Biochemist: The target is the putative diguanylate cyclase YedQ from Vibrionaceae, possibly one domain of it: MHVLFIDLDGFKAVNDQFGHQVGDELLKVVAERLKSSVSRRDFVSRLSGDEFLIALYGNAPVDKIASRLLRKLSDEIVINNYKPRVSASIGVRYWAAKDASSLAQVIEQADKAMYDAKANGKNRYSLAENLAALMEEV

The starting minibinder is: SAYDEAYELLFEATDFPNDRELSLIIIAIMKLLDSIDDGNGNDEEAITEAVELLKEFLKLKEEEQ

Modelled complex:
Amino acid sequence: MHVLFIDLDGFKAVNDQFGHQVGDELLKVVAERLKSSVSRRDFVSRLSGDEFLIALYGNAPVDKIASRLLRKLSDEIVINNYKPRVSASIGVRYWAAKDASSLAQVIEQADKAMYDAKANGKNRYSLAENLAALMEEV
Amino acid sequence: SAYDEAYELLFEATDFPNDRELSLIIIAIMKLLDSIDDGNGNDEEAITEAVELLKEFLKLKEEEQ
Repeated sequence: MHVLFIDLDGFKAVNDQFGHQVGDELLKVVAERLKSSVSRRDFVSRLSGDEFLIALYGNAPVDKIASRLLRKLSDEIVINNYKPRVSASIGVRYWAAKDASSLAQVIEQADKAMYDAKANGKNRYSLAENLAALMEEV
Repeated sequence: SAYDEAYELLFEATDFPNDRELSLIIIAIMKLLDSIDDGNGNDEEAITEAVELLKEFLKLKEEEQ
């Protein structure tokens, strides 16, 4: 299973330029695109503001899915004749069956990977280190 | 079975995507189901307890409305 932490690049600028009503509608469009880009067994949640969490069930091809998410979120969005533009920075944490990490630890590690994606130029994903899997091999 | 009940509750619960606490519980149950499907985790008692916790949480959320 994989946990994805997603932050929208440029969302503050959308609110500043077009107002919070346009920003709120943008978030609804983003949520719909995220849900349409994953399977029925996967889960999409908005944690706060422009932050989303995705749980990918099973042995999902995360590199393919993350790349599709990035493309779908950069596609044109039209709200009230405005065309606000965002992209995503995504942190990915693999959460194996034998991984003893808590959900809170997994989310924190996915969040740190998301910040690495931002630091490396945004509009991309980064993989978190899976420390629990490494410790089980010892 | 506990597995069938967990699947039904998971699908029902995914209709509440904007509740942070519920989202965290859903993801925890997904982890347990994923572990069983992979054959790496097989603790039917733990799944039963997680399902009971989710039922109690869903019941409390309905009473708050």

Structural biologist: Every structure and outcome here is a prediction, with no measured affinity behind it.

Biochemist: Can the binder mutations Y7W and K31Y be regarded as beneficial?

Structural biologist: Yes, they are predicted to help, and this becomes the reference. In helix 1, W7 keeps the contact with target R41 and trades a hydrogen bond to Y57 for packing. In helix 2, Y31 still meets target M1 and W95, adds packing on A96 and A97, and extends its hydrogen bonding from the A96 backbone to those of A97 and D99. Broader aromatic coverage may explain the gain.

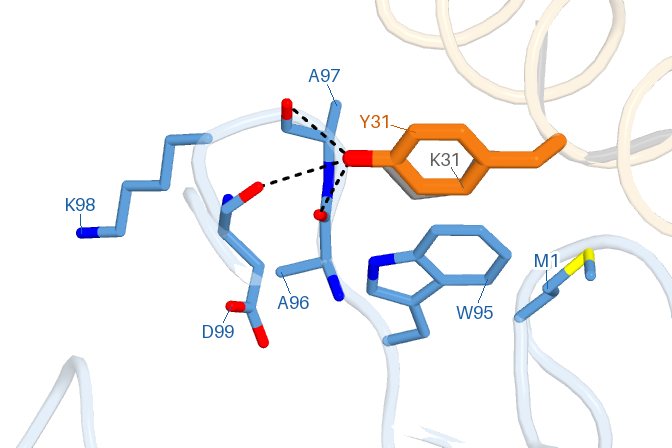
K31Y beside target M1, W95, A96, A97 and D99, with the old side chain gray, the new one orange and target residues blue. Only one of the repeated predictions is pictured each time, with dashes for its possible hydrogen bonds; the text follows the consensus of the predictions, so the two can differ.

Biochemist: Do Y3W, F11Y, I27Q and M30I reduce affinity?

Structural biologist: Yes, predicted affinity falls sharply, and no reliable complex emerges. In the reference, helix 2's I27 rests on target F43, L53, A55 and L103, with M30 covering an overlapping patch. Polar glutamine probably suits that greasy surface poorly, though the other mutations may contribute.

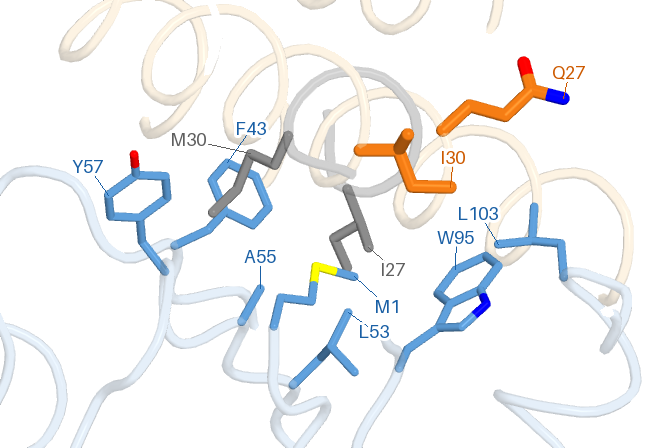
M30I and I27Q among target M1, F43, L53, A55, Y57 and L103.

Biochemist: Should I expect T14S and N40V to leave binding intact, or change it?

Structural biologist: Expect a change for the better, so both carry forward. S14 touches target F43 as threonine did. The binder's loop residue V40 keeps target A97 and adds K98, perhaps because valine suits the lysine's hydrocarbon stem. Binder N18 also gains target R46, although backbone hydrogen bonds to S45 and D99 disappear.

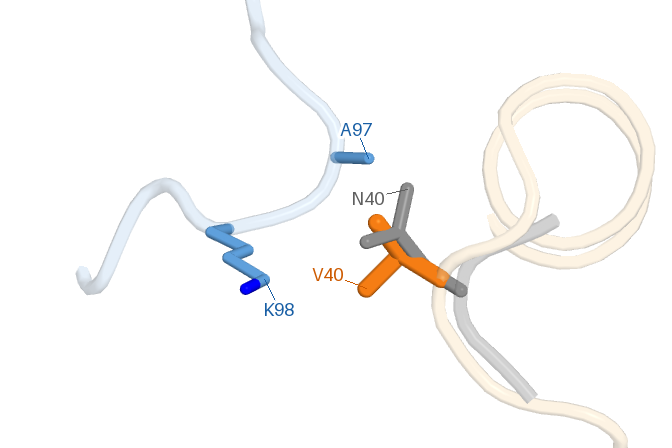
N40V beside target A97 and K98.

Biochemist: How would you classify binding with I27H and L33V?

Structural biologist: Greatly decreased in the prediction, with no trustworthy pose. Histidine brings a polar ring to the hydrophobic patch, while valine shortens a side chain that lay against target Y57. Either could be responsible.

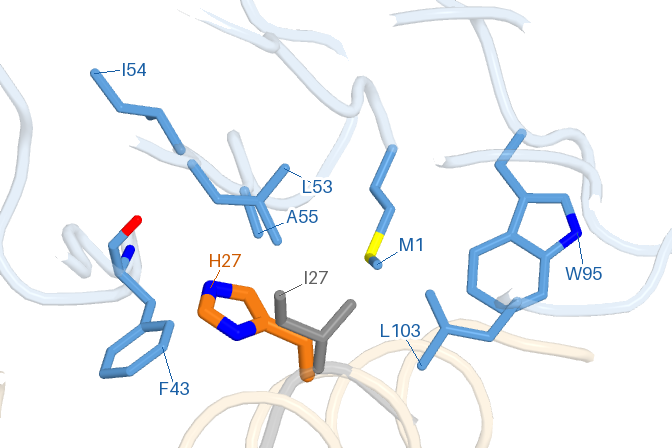
I27H laid onto the earlier design's pose, near target F43, L53, A55 and L103.

Biochemist: Is the F11Y, L24V, I27V and D37Q variant an improvement or a regression?

Structural biologist: A predicted regression. Y11 retains target R40 and R41, V24 retains L103, and Q37 still hydrogen-bonds to Y57. But V27 no longer reaches target L53, and binder D34 loses its backbone bond to Y57. Valine may underfill the patch.

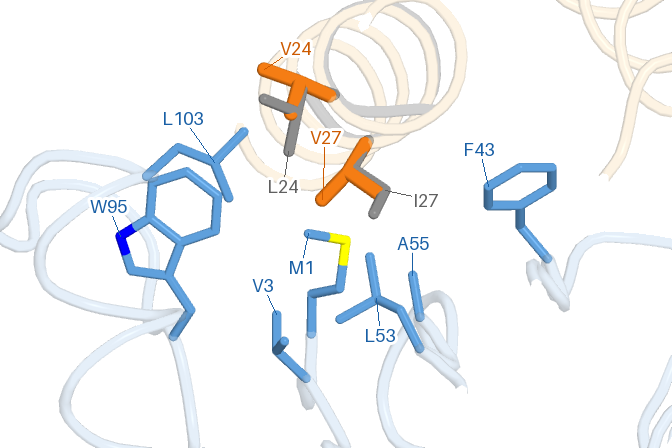
I27V and L24V near target F43, L53, A55 and L103.

Biochemist: Are W7Y, N18L, I27Y and D34W favourable together?

Structural biologist: No, they are predicted to be very unfavourable, and the placement becomes uncertain. Tyrosine may crowd position 27. Tryptophan also removes the helix 2 aspartate that hydrogen-bonds to the backbone of target M1 and G58.

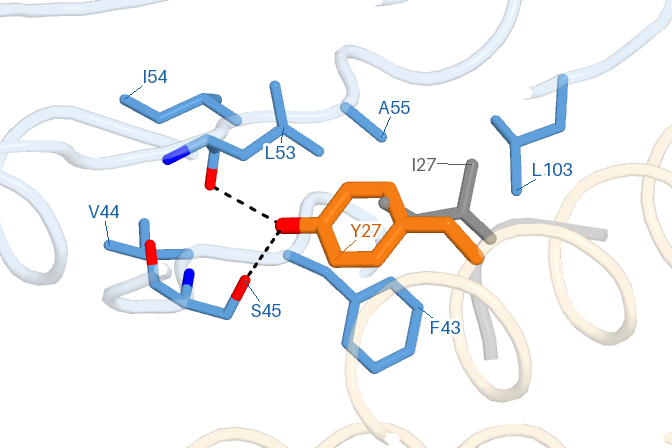
I27Y near target F43, L53, A55 and L103.

Biochemist: Can R20E and L24Q be considered beneficial?

Structural biologist: No, they look inconsequential in the model, and the reference stays. R20 only grazed target L47, and E20 has no lasting contact. Q24 packs on target L103 as leucine did, suggesting this part of helix 2 tolerates polarity.

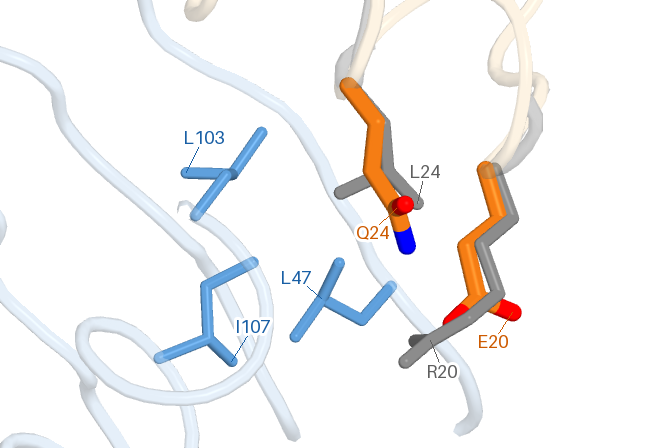
L24Q and R20E near target L47, L103 and I107.

Biochemist: Do I27L and D34P weaken binding?

Structural biologist: Yes, predicted binding drops steeply, without a dependable pose. Leucine keeps the hydrophobicity but branches differently. Proline removes the aspartate's hydrogen-bonding group and may distort helix 2, so I cannot blame leucine alone.

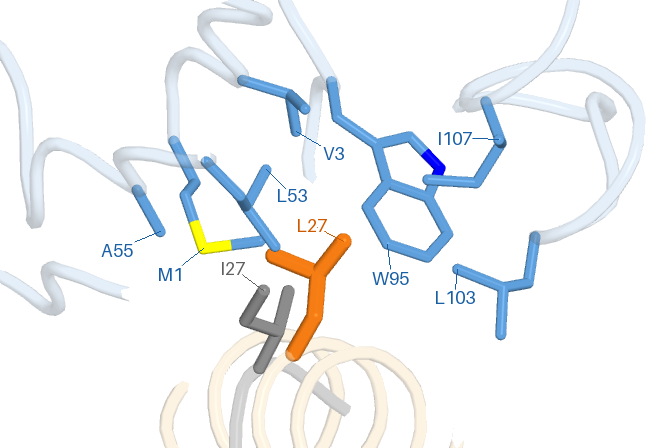
I27L among target L53, A55, W95 and L103.

Biochemist: Would W7H, S23G, I26K and Y31L leave binding intact?

Structural biologist: No, the prediction changes much for the worse, and no convincing complex forms. G23 lacks the hydroxyl that bonded to target S45, K26 puts charge beside F43, and L31 lacks the hydroxyl available to the backbone around A96. These losses may compound.

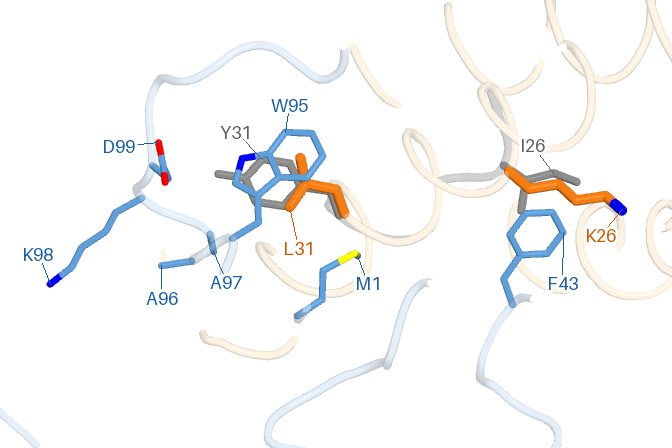
Y31L and I26K near target F43, W95, A96 and A97.

Biochemist: Is binding increased, decreased or unchanged by S14Q, N18R, I26K and I27V?

Structural biologist: Decreased, as modelled. Q14 leaves target F43, R18 only skims R46, and V27 exchanges A55 for W95. K26 still packs on target F43, so lysine there is compatible with a pose, but binder S23 loses that contact. Looser packing around the ring may be the cost.

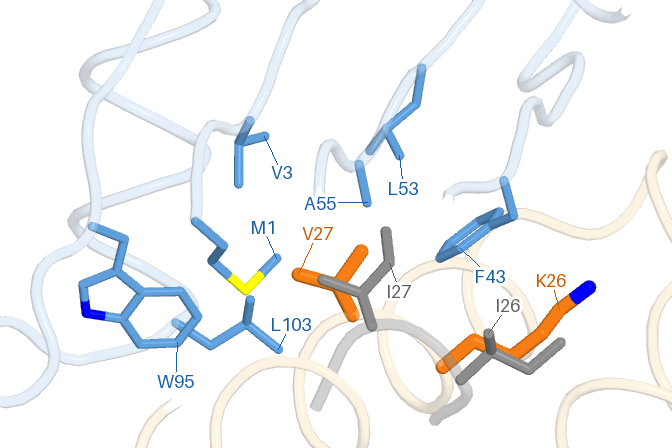
I27V and I26K near target F43, L53, A55, W95 and L103.

Biochemist: Does the variant with Y31F and D34P improve on the reference?

Structural biologist: No, it is a large predicted regression. F31 keeps tyrosine's packing but loses the hydrogen bonds to the target's A96 and A97 backbone. P34 keeps only packing on target Y57, losing its bonds to M1, G58 and Y57. Packing alone seems insufficient here.

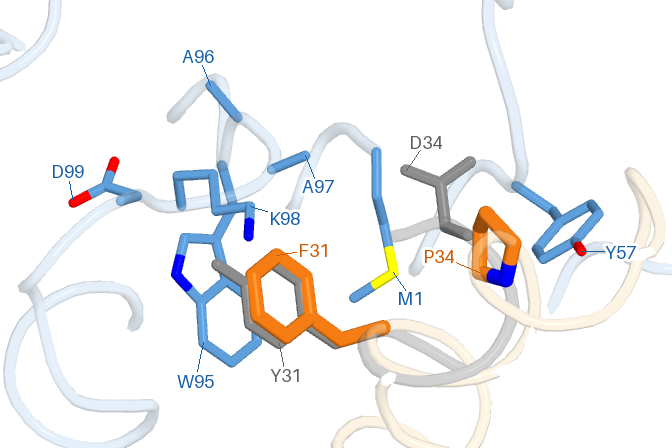
Y31F and D34P near target M1, Y57, W95, A96 and A97.

Biochemist: Are S23T, L24M, A28M and S35R a favourable change?

Structural biologist: Yes, the prediction is favourable, making this the reference. All lie in helix 2. T23 keeps the hydrogen bond to target S45 and extends its packing from F43 to S45 and L47. M24 reaches target I107 as well as L103, M28 settles onto L103, and R35 adds a bond to the A97 backbone. Larger side chains plausibly fill spare room.

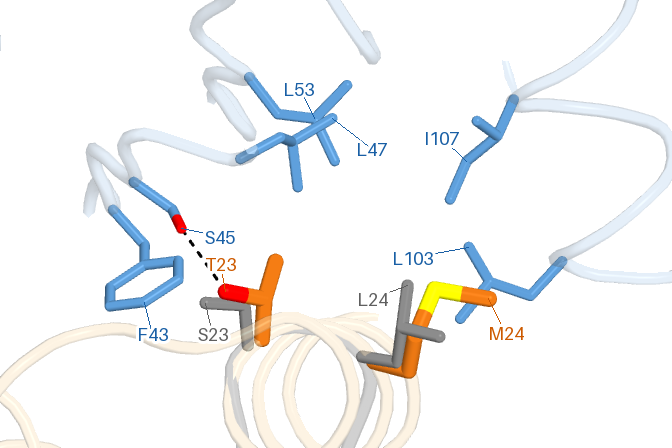
S23T and L24M near target F43, S45, L47, L103 and I107.

Biochemist: Can L33V and D37I be regarded as beneficial?

Structural biologist: No, they are predicted to be highly detrimental. V33 still packs on target Y57, but I37 cannot replace aspartate's hydrogen bond to it, and the backbone bonds from binder positions 33 and 34 vanish too. That polar network appears important.

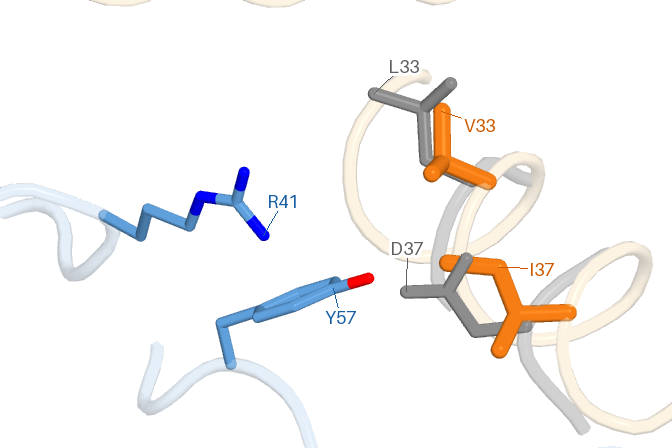
L33V and D37I beside target R41 and Y57.

Biochemist: Do Y3L, F11L, I26F and D34N lower affinity?

Structural biologist: Yes, computed affinity falls a long way. L3 loses a marginal contact, while L11 still meets target R40 and F26 meets F43. N34 keeps its bond to target G58 but loses those to M1 and Y57. Even this close mimic of aspartate may be inadequate, though the step doesn't isolate it.

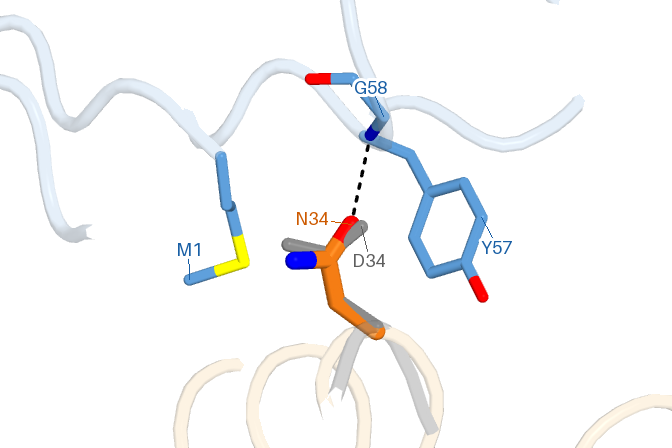
D34N beside target M1, Y57 and G58.

Biochemist: Should I expect N18T, R20L, I26V and E52A to change binding?

Structural biologist: Yes, for the better in the model, and this becomes the reference. The loop's N18 had little contact, whereas T18 packs on target F43 and S45 and hydrogen-bonds to the R46 backbone, the likeliest source of the gain. L20 merely brushes target L47, V26 retains F43, and helix 3's A52 stays off the target. Binder M24 loses target I107.

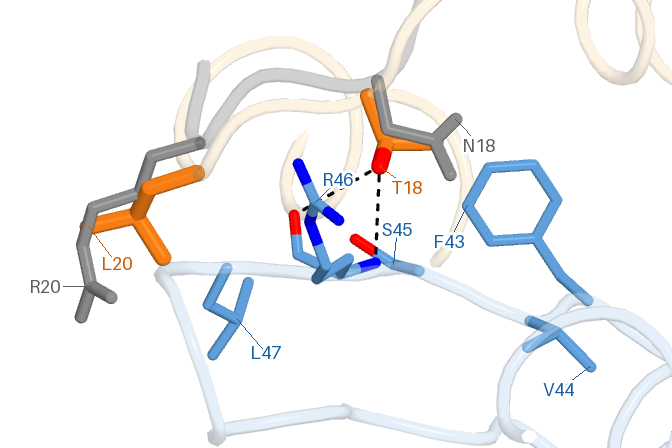
N18T and R20L near target F43, S45, R46 and L47.

Biochemist: How would you classify W7V, S14L, I27Y and R35N?

Structural biologist: Predicted binding is greatly decreased, with no credible pose. Tyrosine again may be too bulky at position 27, and the smaller V7 and N35 may give up contacts with target R41, Y57 and A97.

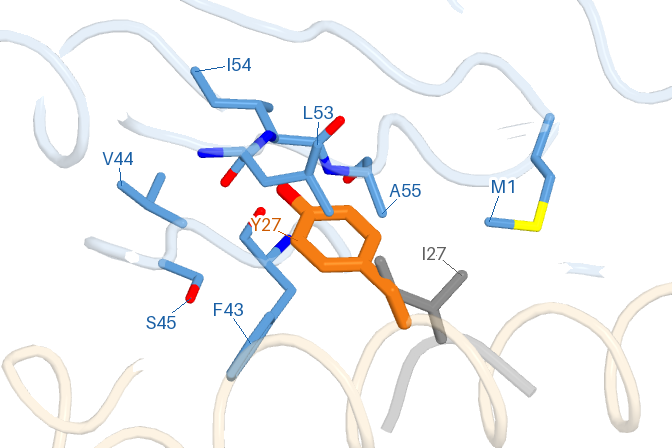
I27Y laid onto the earlier design's pose, near target F43, L53 and A55.

Biochemist: Is the Y3E, F11E, I47L and L60E variant an improvement or a regression?

Structural biologist: Neither; it is predicted to perform on par, so the reference stands. E11 replaces packing on target R40 and R41 with a salt bridge to R40, perhaps an even trade. Binder positions 3, 47 and 60 make no sustained contact, and Y31's looser hold on target A96 and A97 shows no net cost.

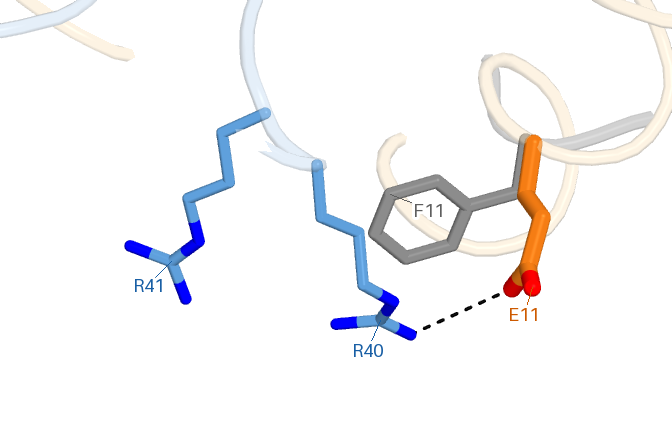
F11E beside target R40 and R41.

Biochemist: Which design is best overall?

Structural biologist: The reference established by N18T, R20L, I26V and E52A, which has a confident interface and is predicted to bind far better than the start: SAYDEAWELLFEASDFPTDLELTMIVIMIMYLLDRIDDGVGNDEEAITEAVALLKEFLKLKEEEQ

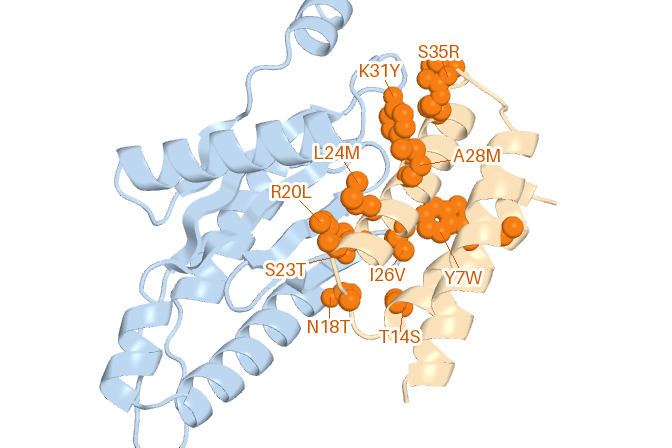
The final complex, with the target pale blue, the binder pale orange and side chains that differ from the start as orange spheres.

Biochemist: What does this target want from a binder?

Structural biologist: The predictions favor a hydrophobic centre on helix 2, with I27 and M30 covering target F43, L53, A55 and L103, flanked by methionines at 24 and 28. Around it they favor hydrogen bonds: threonines at 18 and 23 for target R46 and S45, Y31 and R35 for the backbone around A97, and D34 and D37, alongside L33, for M1 and Y57. W7 and V40 add packing at the edges, while binder positions 11, 20 and 24 tolerate some polar replacements.

They argue against replacing I27 or D34, since every variant doing so fares worse, and against stripping the hydrogen-bonding groups from Y31 or D37. Because mutations always come in groups, each of these preferences remains an inference.